# Reading a nanobody interface on a TonB-like protein

Target, a TonB-like protein from Microvirga (possibly one domain of it): MKQLAFGLTAVLLASTAAVAQQAPVGPPVNTLQEMGTALWSCWTPPPDTQNFQVTIRFSLKRSGEVLGKPMITYSTFNGTDEEQRIIMDRILASLDACTPVNLTPALGGAVAGRMLIMTFTSPSTKA

Starting nanobody: DVQLQASGGGSVQAGGSLRLSCVASQNISRFLVLGWYRQVPGSQRERVALILDDRTMYAGSVEGRFTISRDNAKNSIYLQMNNLKPEDSAVYYCRASTSTAYWGQGTQVTVSS

Computed backbone of the complex, before any changes:
Amino acid sequence: MKQLAFGLTAVLLASTAAVAQQAPVGPPVNTLQEMGTALWSCWTPPPDTQNFQVTIRFSLKRSGEVLGKPMITYSTFNGTDEEQRIIMDRILASLDACTPVNLTPALGGAVAGRMLIMTFTSPSTKA
Amino acid sequence: DVQLQASGGGSVQAGGSLRLSCVASQNISRFLVLGWYRQVPGSQRERVALILDDRTMYAGSVEGRFTISRDNAKNSIYLQMNNLKPEDSAVYYCRASTSTAYWGQGTQVTVSS
């Protein structure tokens, strides 16, 4: 997770600051529901896992980038420690793949720095 | 440490095709996300195409024209670009990630009118 202050104060030789290197992904989103759908679109549950729900708490910058470190706040998963790590790695990879979120200015202003909650689930692998 | 080597860029007339390649120094099956991004000087790098397990995702501006694929046996990621347009001109970067992202060095694509 790279945290680079908005470093345009050094206007010139401004190397590509890591935080500002990536354009927001996807079409603009203006509601929390649209934001959730955009983030969820990169979710790929691990294959061959039992049903689970994992809830994370995280924040976004006004730019749509993740602010700070996402943390688990709730989990129904009761498998092995290794399986839990795989789930967490996929959650983090999913957030990385779909951020920066393309927030409208209004939504970006409303959510910047606020605590956000998102639940990741597996689909049942059995019918 | 993972190294990605991008190649296959070049100059082409509008309507033409190019195939970009990206070879990884490690087995690419270990990565959860594989992708191609592009950057025009003065702009931010934008996502072009991703592979997420068995799913692919494309930027709207390239959907139907570009195809991302992988060959695990060759540790390679590809971007087939058809019906190229001048606005597709950029440096194209491959990316592979798990909890950490690794980037290729980029390959220039230039599309003339």

The site combines helical target residues (S41, C42, D89, R90, A93, S94, D96, A97, C98) with loop residues (A20 to V25, W43, T44). All structures and changes in binding here are computed, and none is measured. Numbering is sequential along each chain, without an antibody scheme. Residues belong to the nanobody unless marked as the target's. Each variant is made from, and compared with, the parent: the best design so far.

## CDR2 and its neighbours

Q: What does D53A do in CDR2?

A: Predicted binding is greatly improved, and this variant becomes the parent. D53 lay against target T44 and formed a salt bridge with target R90; alanine only grazes them. R55 loses its hydrogen bond to the target W43 backbone, but L52 gains contact with target T44 and A93, and framework Y37 hydrogen-bonds to target Q22. A smaller side chain may let the loop settle closer, outweighing the lost charge pair.

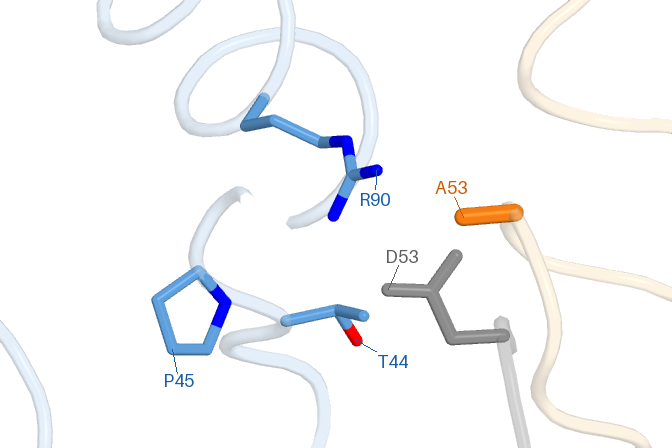
D53A near target T44, P45 and R90, with the old side chain gray, the new one orange and target residues blue. Dashes in these pictures mark polar contacts in a single prediction; a bond that most other predictions lack is treated as absent in the text.

Q: How do L32F, L52G and S97Q fare together?

A: Computed binding drops sharply, leaving no reliable placement. In the parent, L32 (CDR1) rests on target D89, R90 and A93, L52 covers target C42, T44, A93 and A97, and S97 (CDR3) hydrogen-bonds to target D96. Glycine removes a broadly engaged side chain, a plausible but unisolated cause.

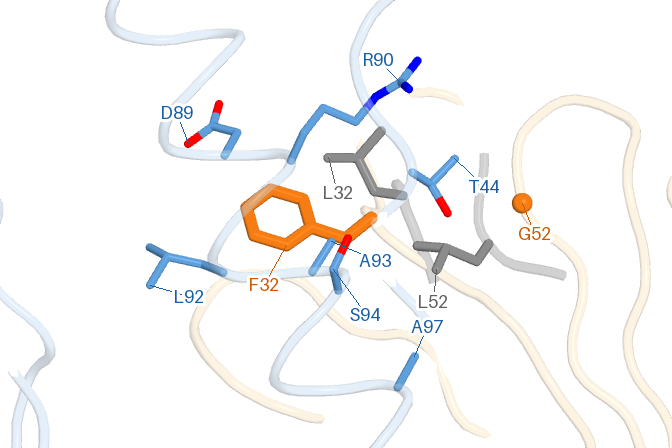
L32F and L52G laid onto the parent's pose, near target T44, D89, R90, A93 and A97.

Q: What about L50I in CDR2?

A: Predicted binding is essentially unchanged, so the parent stays. Both isomers touch target A97, suggesting that either shape serves. The Y37 hydrogen bond to target Q22 disappears at no evident cost.

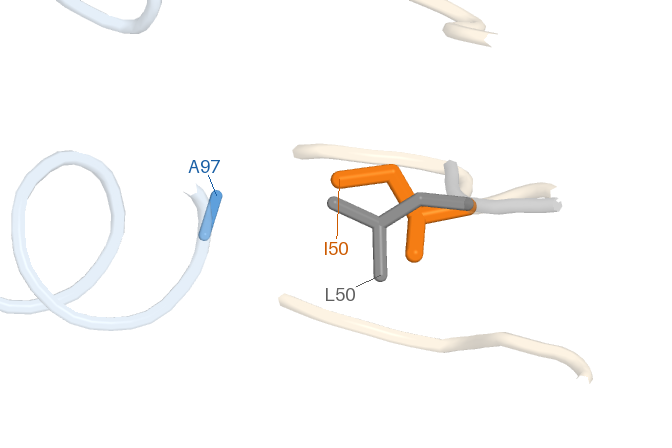
L50I beside target A97.

Q: What follows from L32G, L50F and R55Q?

A: The variant badly underperforms in silico and cannot be positioned with confidence. Glycine strips away the L32 side chain, phenylalanine adds bulk by target A97, and glutamine shortens a residue that hydrogen-bonded to target T44 and the target S41 backbone. Any could contribute.

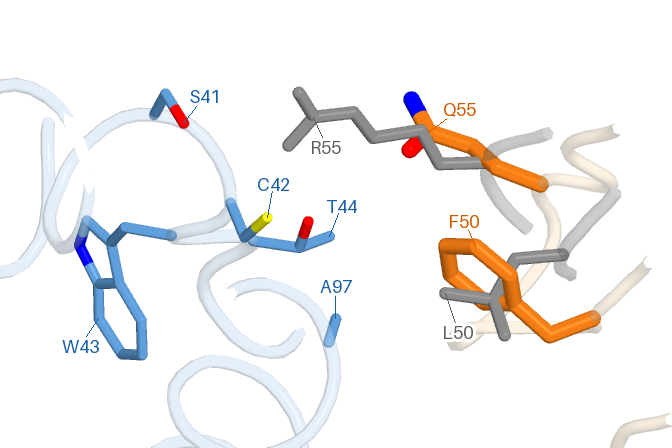
R55Q and L50F near target S41, C42, T44 and A97.

Q: How does A53N compare?

A: The predicted effect is strongly negative. Asparagine, like alanine, only brushes target T44 and R90, but the nanobody shifts: Y37 leaves target Q22, and L52 no longer rests on target T44. Since aspartate also trails alanine, this position seems to have little room.

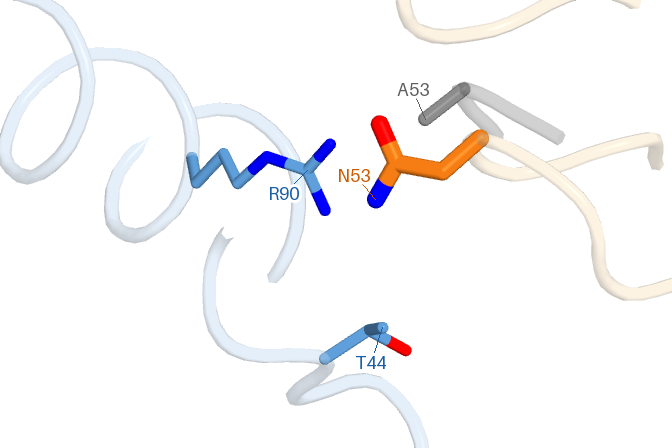
A53N beside target T44 and R90.

## Residues facing the target helices

Q: What happens with L32V?

A: Computed binding goes down. Valine keeps target R90 and A93 but no longer reaches target D89, while L52 loses target T44 and A93. New CDR3 contacts, from T98 and S99 to target D89 and from S99 to target L92, apparently fail to compensate. Valine may be too short.

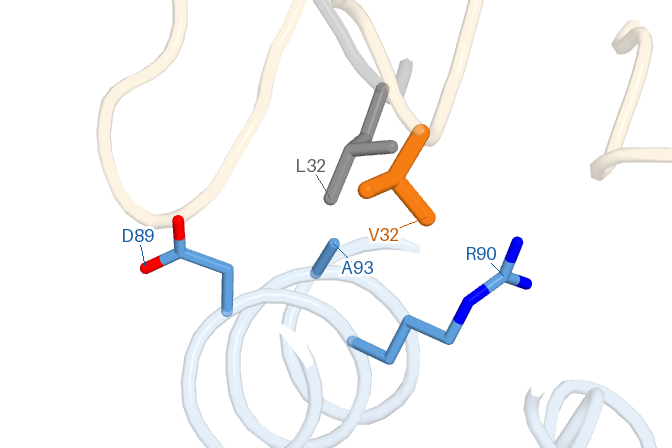
L32V near target D89, R90 and A93.

Q: What do L32Y, L52Q and R95N do?

A: Predicted binding is greatly reduced, with no trustworthy complex. Position 32 gains a ring, the hydrophobic L52 turns polar, and CDR3 gives up the charge that paired R95 with target D96. Their shares cannot be separated.

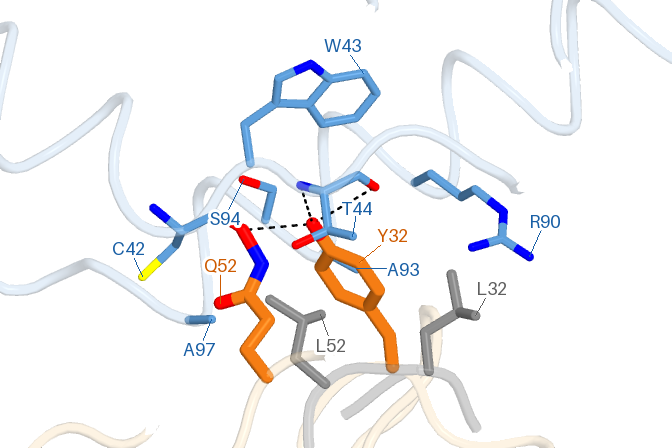
L52Q and L32Y near target C42, T44, R90, A93 and A97.

Q: And L52I with A53N?

A: This pair falls far below the parent in silico, and its placement is uncertain. A53N is already costly alone, so the result says little about isoleucine in the space L52 fills over target C42 and A97.

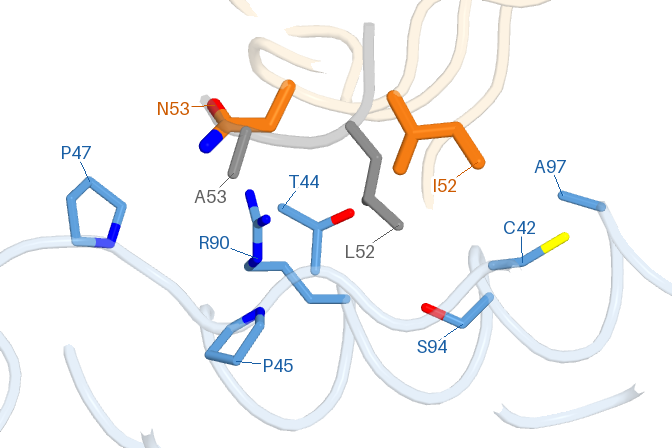
L52I and A53N near target C42, T44, R90 and A97.

Q: How does CDR3 respond to R95T and S97D?

A: Computed binding falls steeply, and no dependable arrangement emerges. Both original residues engage target D96. Removing the positive partner while adding a negative neighbour probably turns attraction into repulsion.

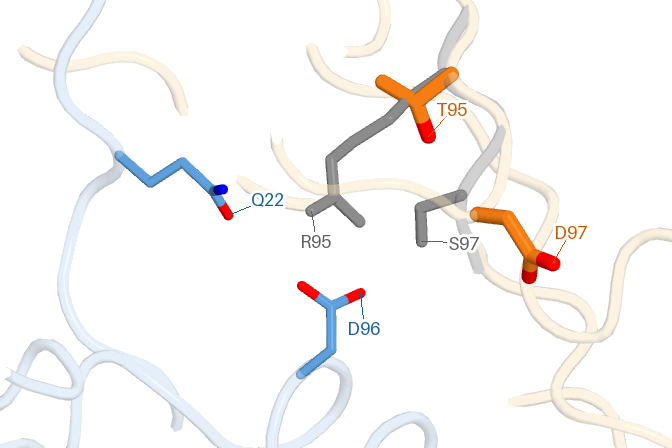
S97D and R95T laid onto the parent's pose, near target Q22 and D96.

Q: What does L52V do alone?

A: The predicted effect is large and negative, with the docking left in doubt. Valine is still hydrophobic, but shorter and branched nearer the backbone. Leucine's reach and shape therefore seem important for covering target C42, T44, A93 and A97.

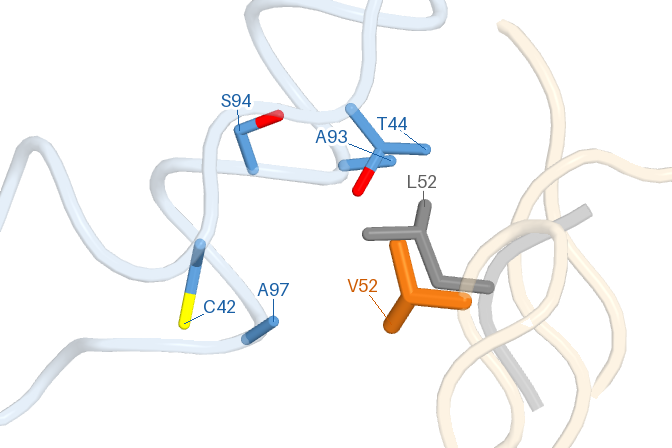
L52V near target C42, T44, A93, S94 and A97.

Q: What comes of L32K and A53V?

A: Predicted binding is much reduced, and the complex is poorly defined. Lysine could pair with target D89 but also brings positive charge toward target R90, while valine enlarges the apparently cramped position 53. Neither explanation is tested separately.

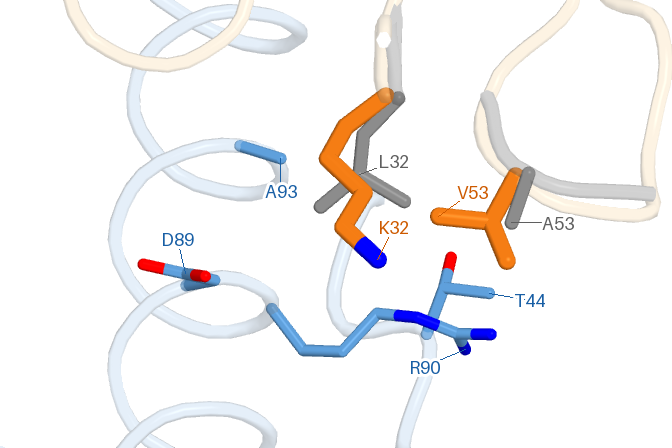
L32K and A53V laid onto the parent's pose, near target T44, D89, R90 and A93.

Q: What about L32Y with M57K in CDR2?

A: This variant outperforms in silico and becomes the parent. Tyrosine keeps leucine's contacts with target D89, R90 and A93, while lysine lies against target C42, which methionine only skimmed. V33 gains target A97, A53 settles on target T44, and R55 regains the target W43 backbone, although Y37, L50 and L52 lose some contact. Credit belongs to the pair, but tyrosine evidently can fit, so the earlier L32Y variant more likely suffered from L52Q or R95N.

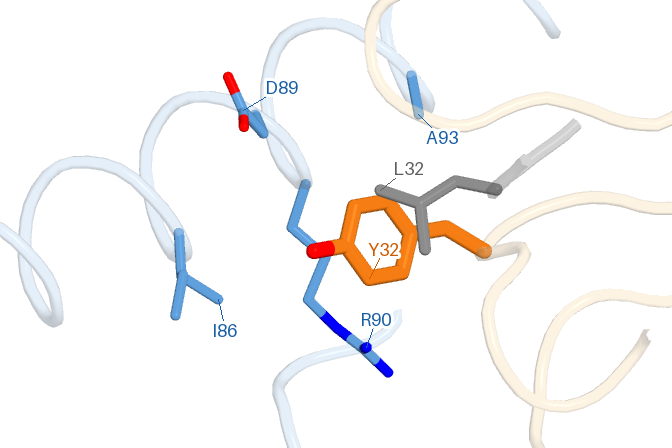
L32Y near target I86, D89, R90 and A93.

Q: How do L50I, A53G and the CDR3 replacement T98E combine?

A: Predicted binding is improved, and all three carry forward into a new parent. Position 50 stays marginal, glycine gives up contact with target T44, and E98 sits near the like-charged target D89. Y32 trades target D89 and A93 for contact with target T44 and hydrogen bonds to the target C42 and T44 backbone. Glycine may make room for the tyrosine, though no variant isolates this.

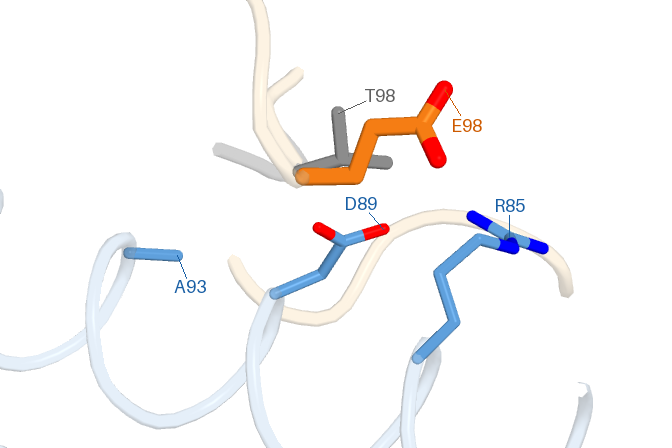
T98E near target R85, D89 and A93.

## The contacts around target C42, D89 and D96

Q: What is the effect of I50L and E98L?

A: Computed binding goes down. L50 only brushes target A97, while L98 replaces an apparent charge repulsion with packing against target D89. These contacts do not explain the decline.

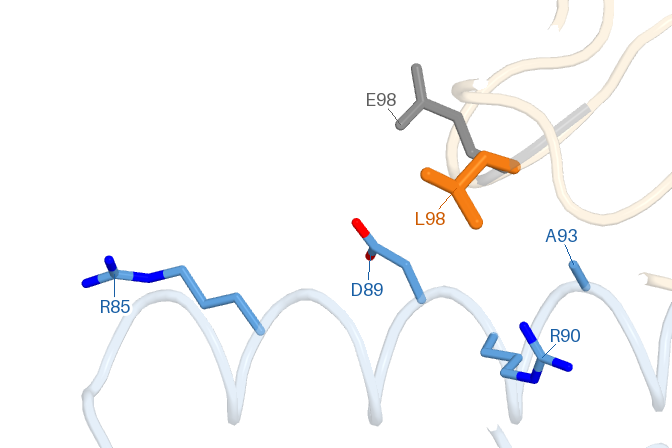
E98L near target R85, D89, R90 and A93.

Q: What do Y32N and R95S do?

A: The variant underperforms by a wide margin in silico, without a credible docked structure. Asparagine probably cannot match tyrosine's reach to the target backbone or its packing on target T44, R90 and S94. Serine cannot keep the salt bridge with target D96.

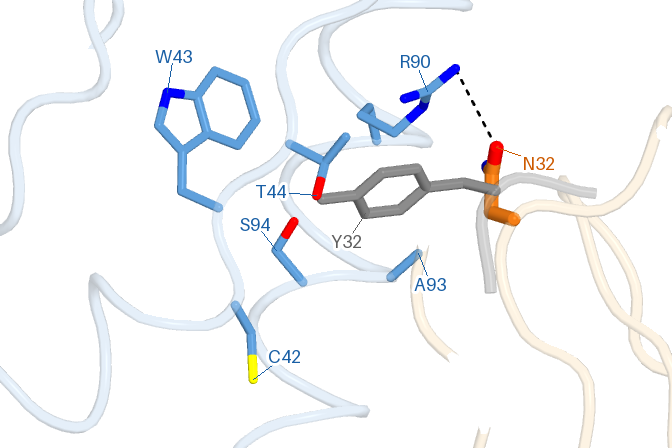
Y32N near target C42, T44, R90 and S94.

Q: How do Y32S, R95V and E98R fare?

A: Predicted binding is far lower, and the orientation is unresolved. Arginine could complement target D89, but any benefit may be masked by losing both the tyrosine ring and the charged partner of target D96.

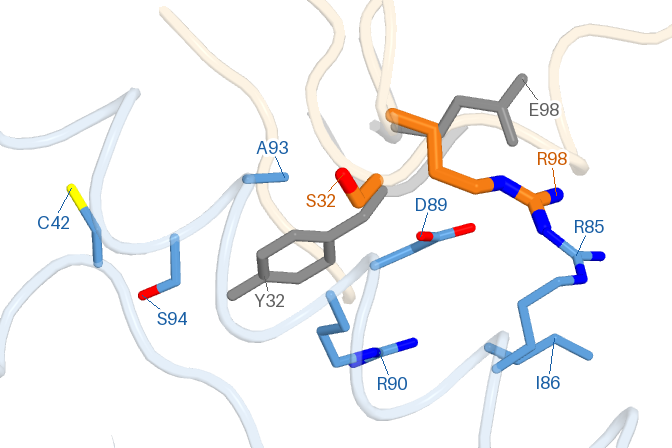
Y32S and E98R laid onto the parent's pose, near target C42, R85, D89 and R90.

Q: What about I50L with L52P?

A: The predicted effect is strongly negative. L50 rests on target A97 and proline still touches target C42, but the backbone hydrogen bond from position 52 to target T44 is gone, plausibly because proline has no amide hydrogen. Y32 loses its packing on target T44, and framework Q44 and R45 loosen from target Q22 and Q21. New contacts from Y32 to target A93, and from R47 to the target D96 and T99 backbone, seem insufficient.

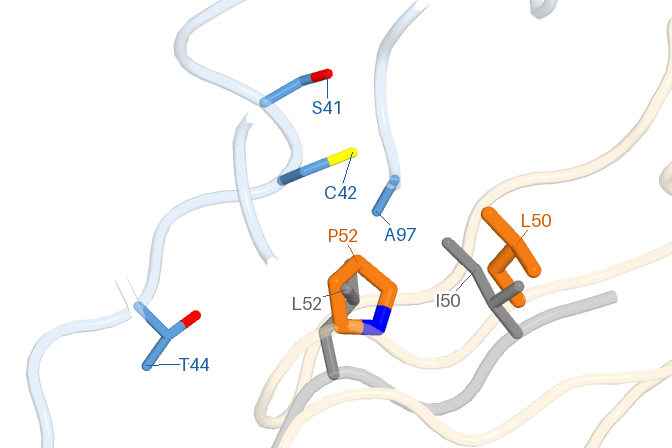
L52P and I50L near target S41, C42, T44 and A97.

## What this target wants

The best design carries L32Y, L50I, D53G, M57K and T98E. Its interface is confidently modelled, and its predicted binding is far above that of the start.

Its sequence: DVQLQASGGGSVQAGGSLRLSCVASQNISRFYVLGWYRQVPGSQRERVAIILGDRTKYAGSVEGRFTISRDNAKNSIYLQMNNLKPEDSAVYYCRASESTAYWGQGTQVTVSS

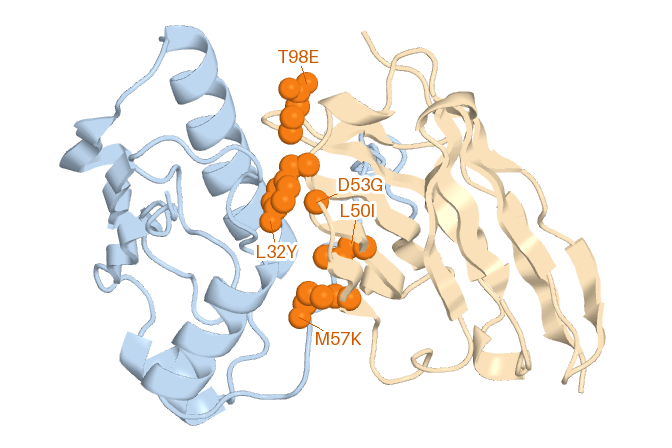
The final complex, with the target pale blue, the nanobody pale orange and side chains that differ from the start as orange spheres.

The predictions favor leucine at 52, against target C42, and a very small residue at 53, either alanine or glycine. At 32 they favor tyrosine, judged only in combination, whose ring lies on target R90 while it hydrogen-bonds to the target C42 and T44 backbone. They also favor keeping R95 opposite target D96: every variant lacking it fares badly, though each has other replacements too.

Long polar side chains at R55 and K57 supply modelled hydrogen bonds to target S41. Framework Y37, Q44, R45 and R47 hold the target loop from Q21 to V25, and V33 covers target A93 and A97, but these five positions are never varied. Position 50 accepts leucine or isoleucine, and the value of E98 remains unclear.

The predictions argue against shortening 32 or 52, enlarging 53, putting proline at 52 or removing the positive charge at 95. They also caution against judging by charge alone, since the best design gives up a salt bridge and tolerates neighbouring like charges.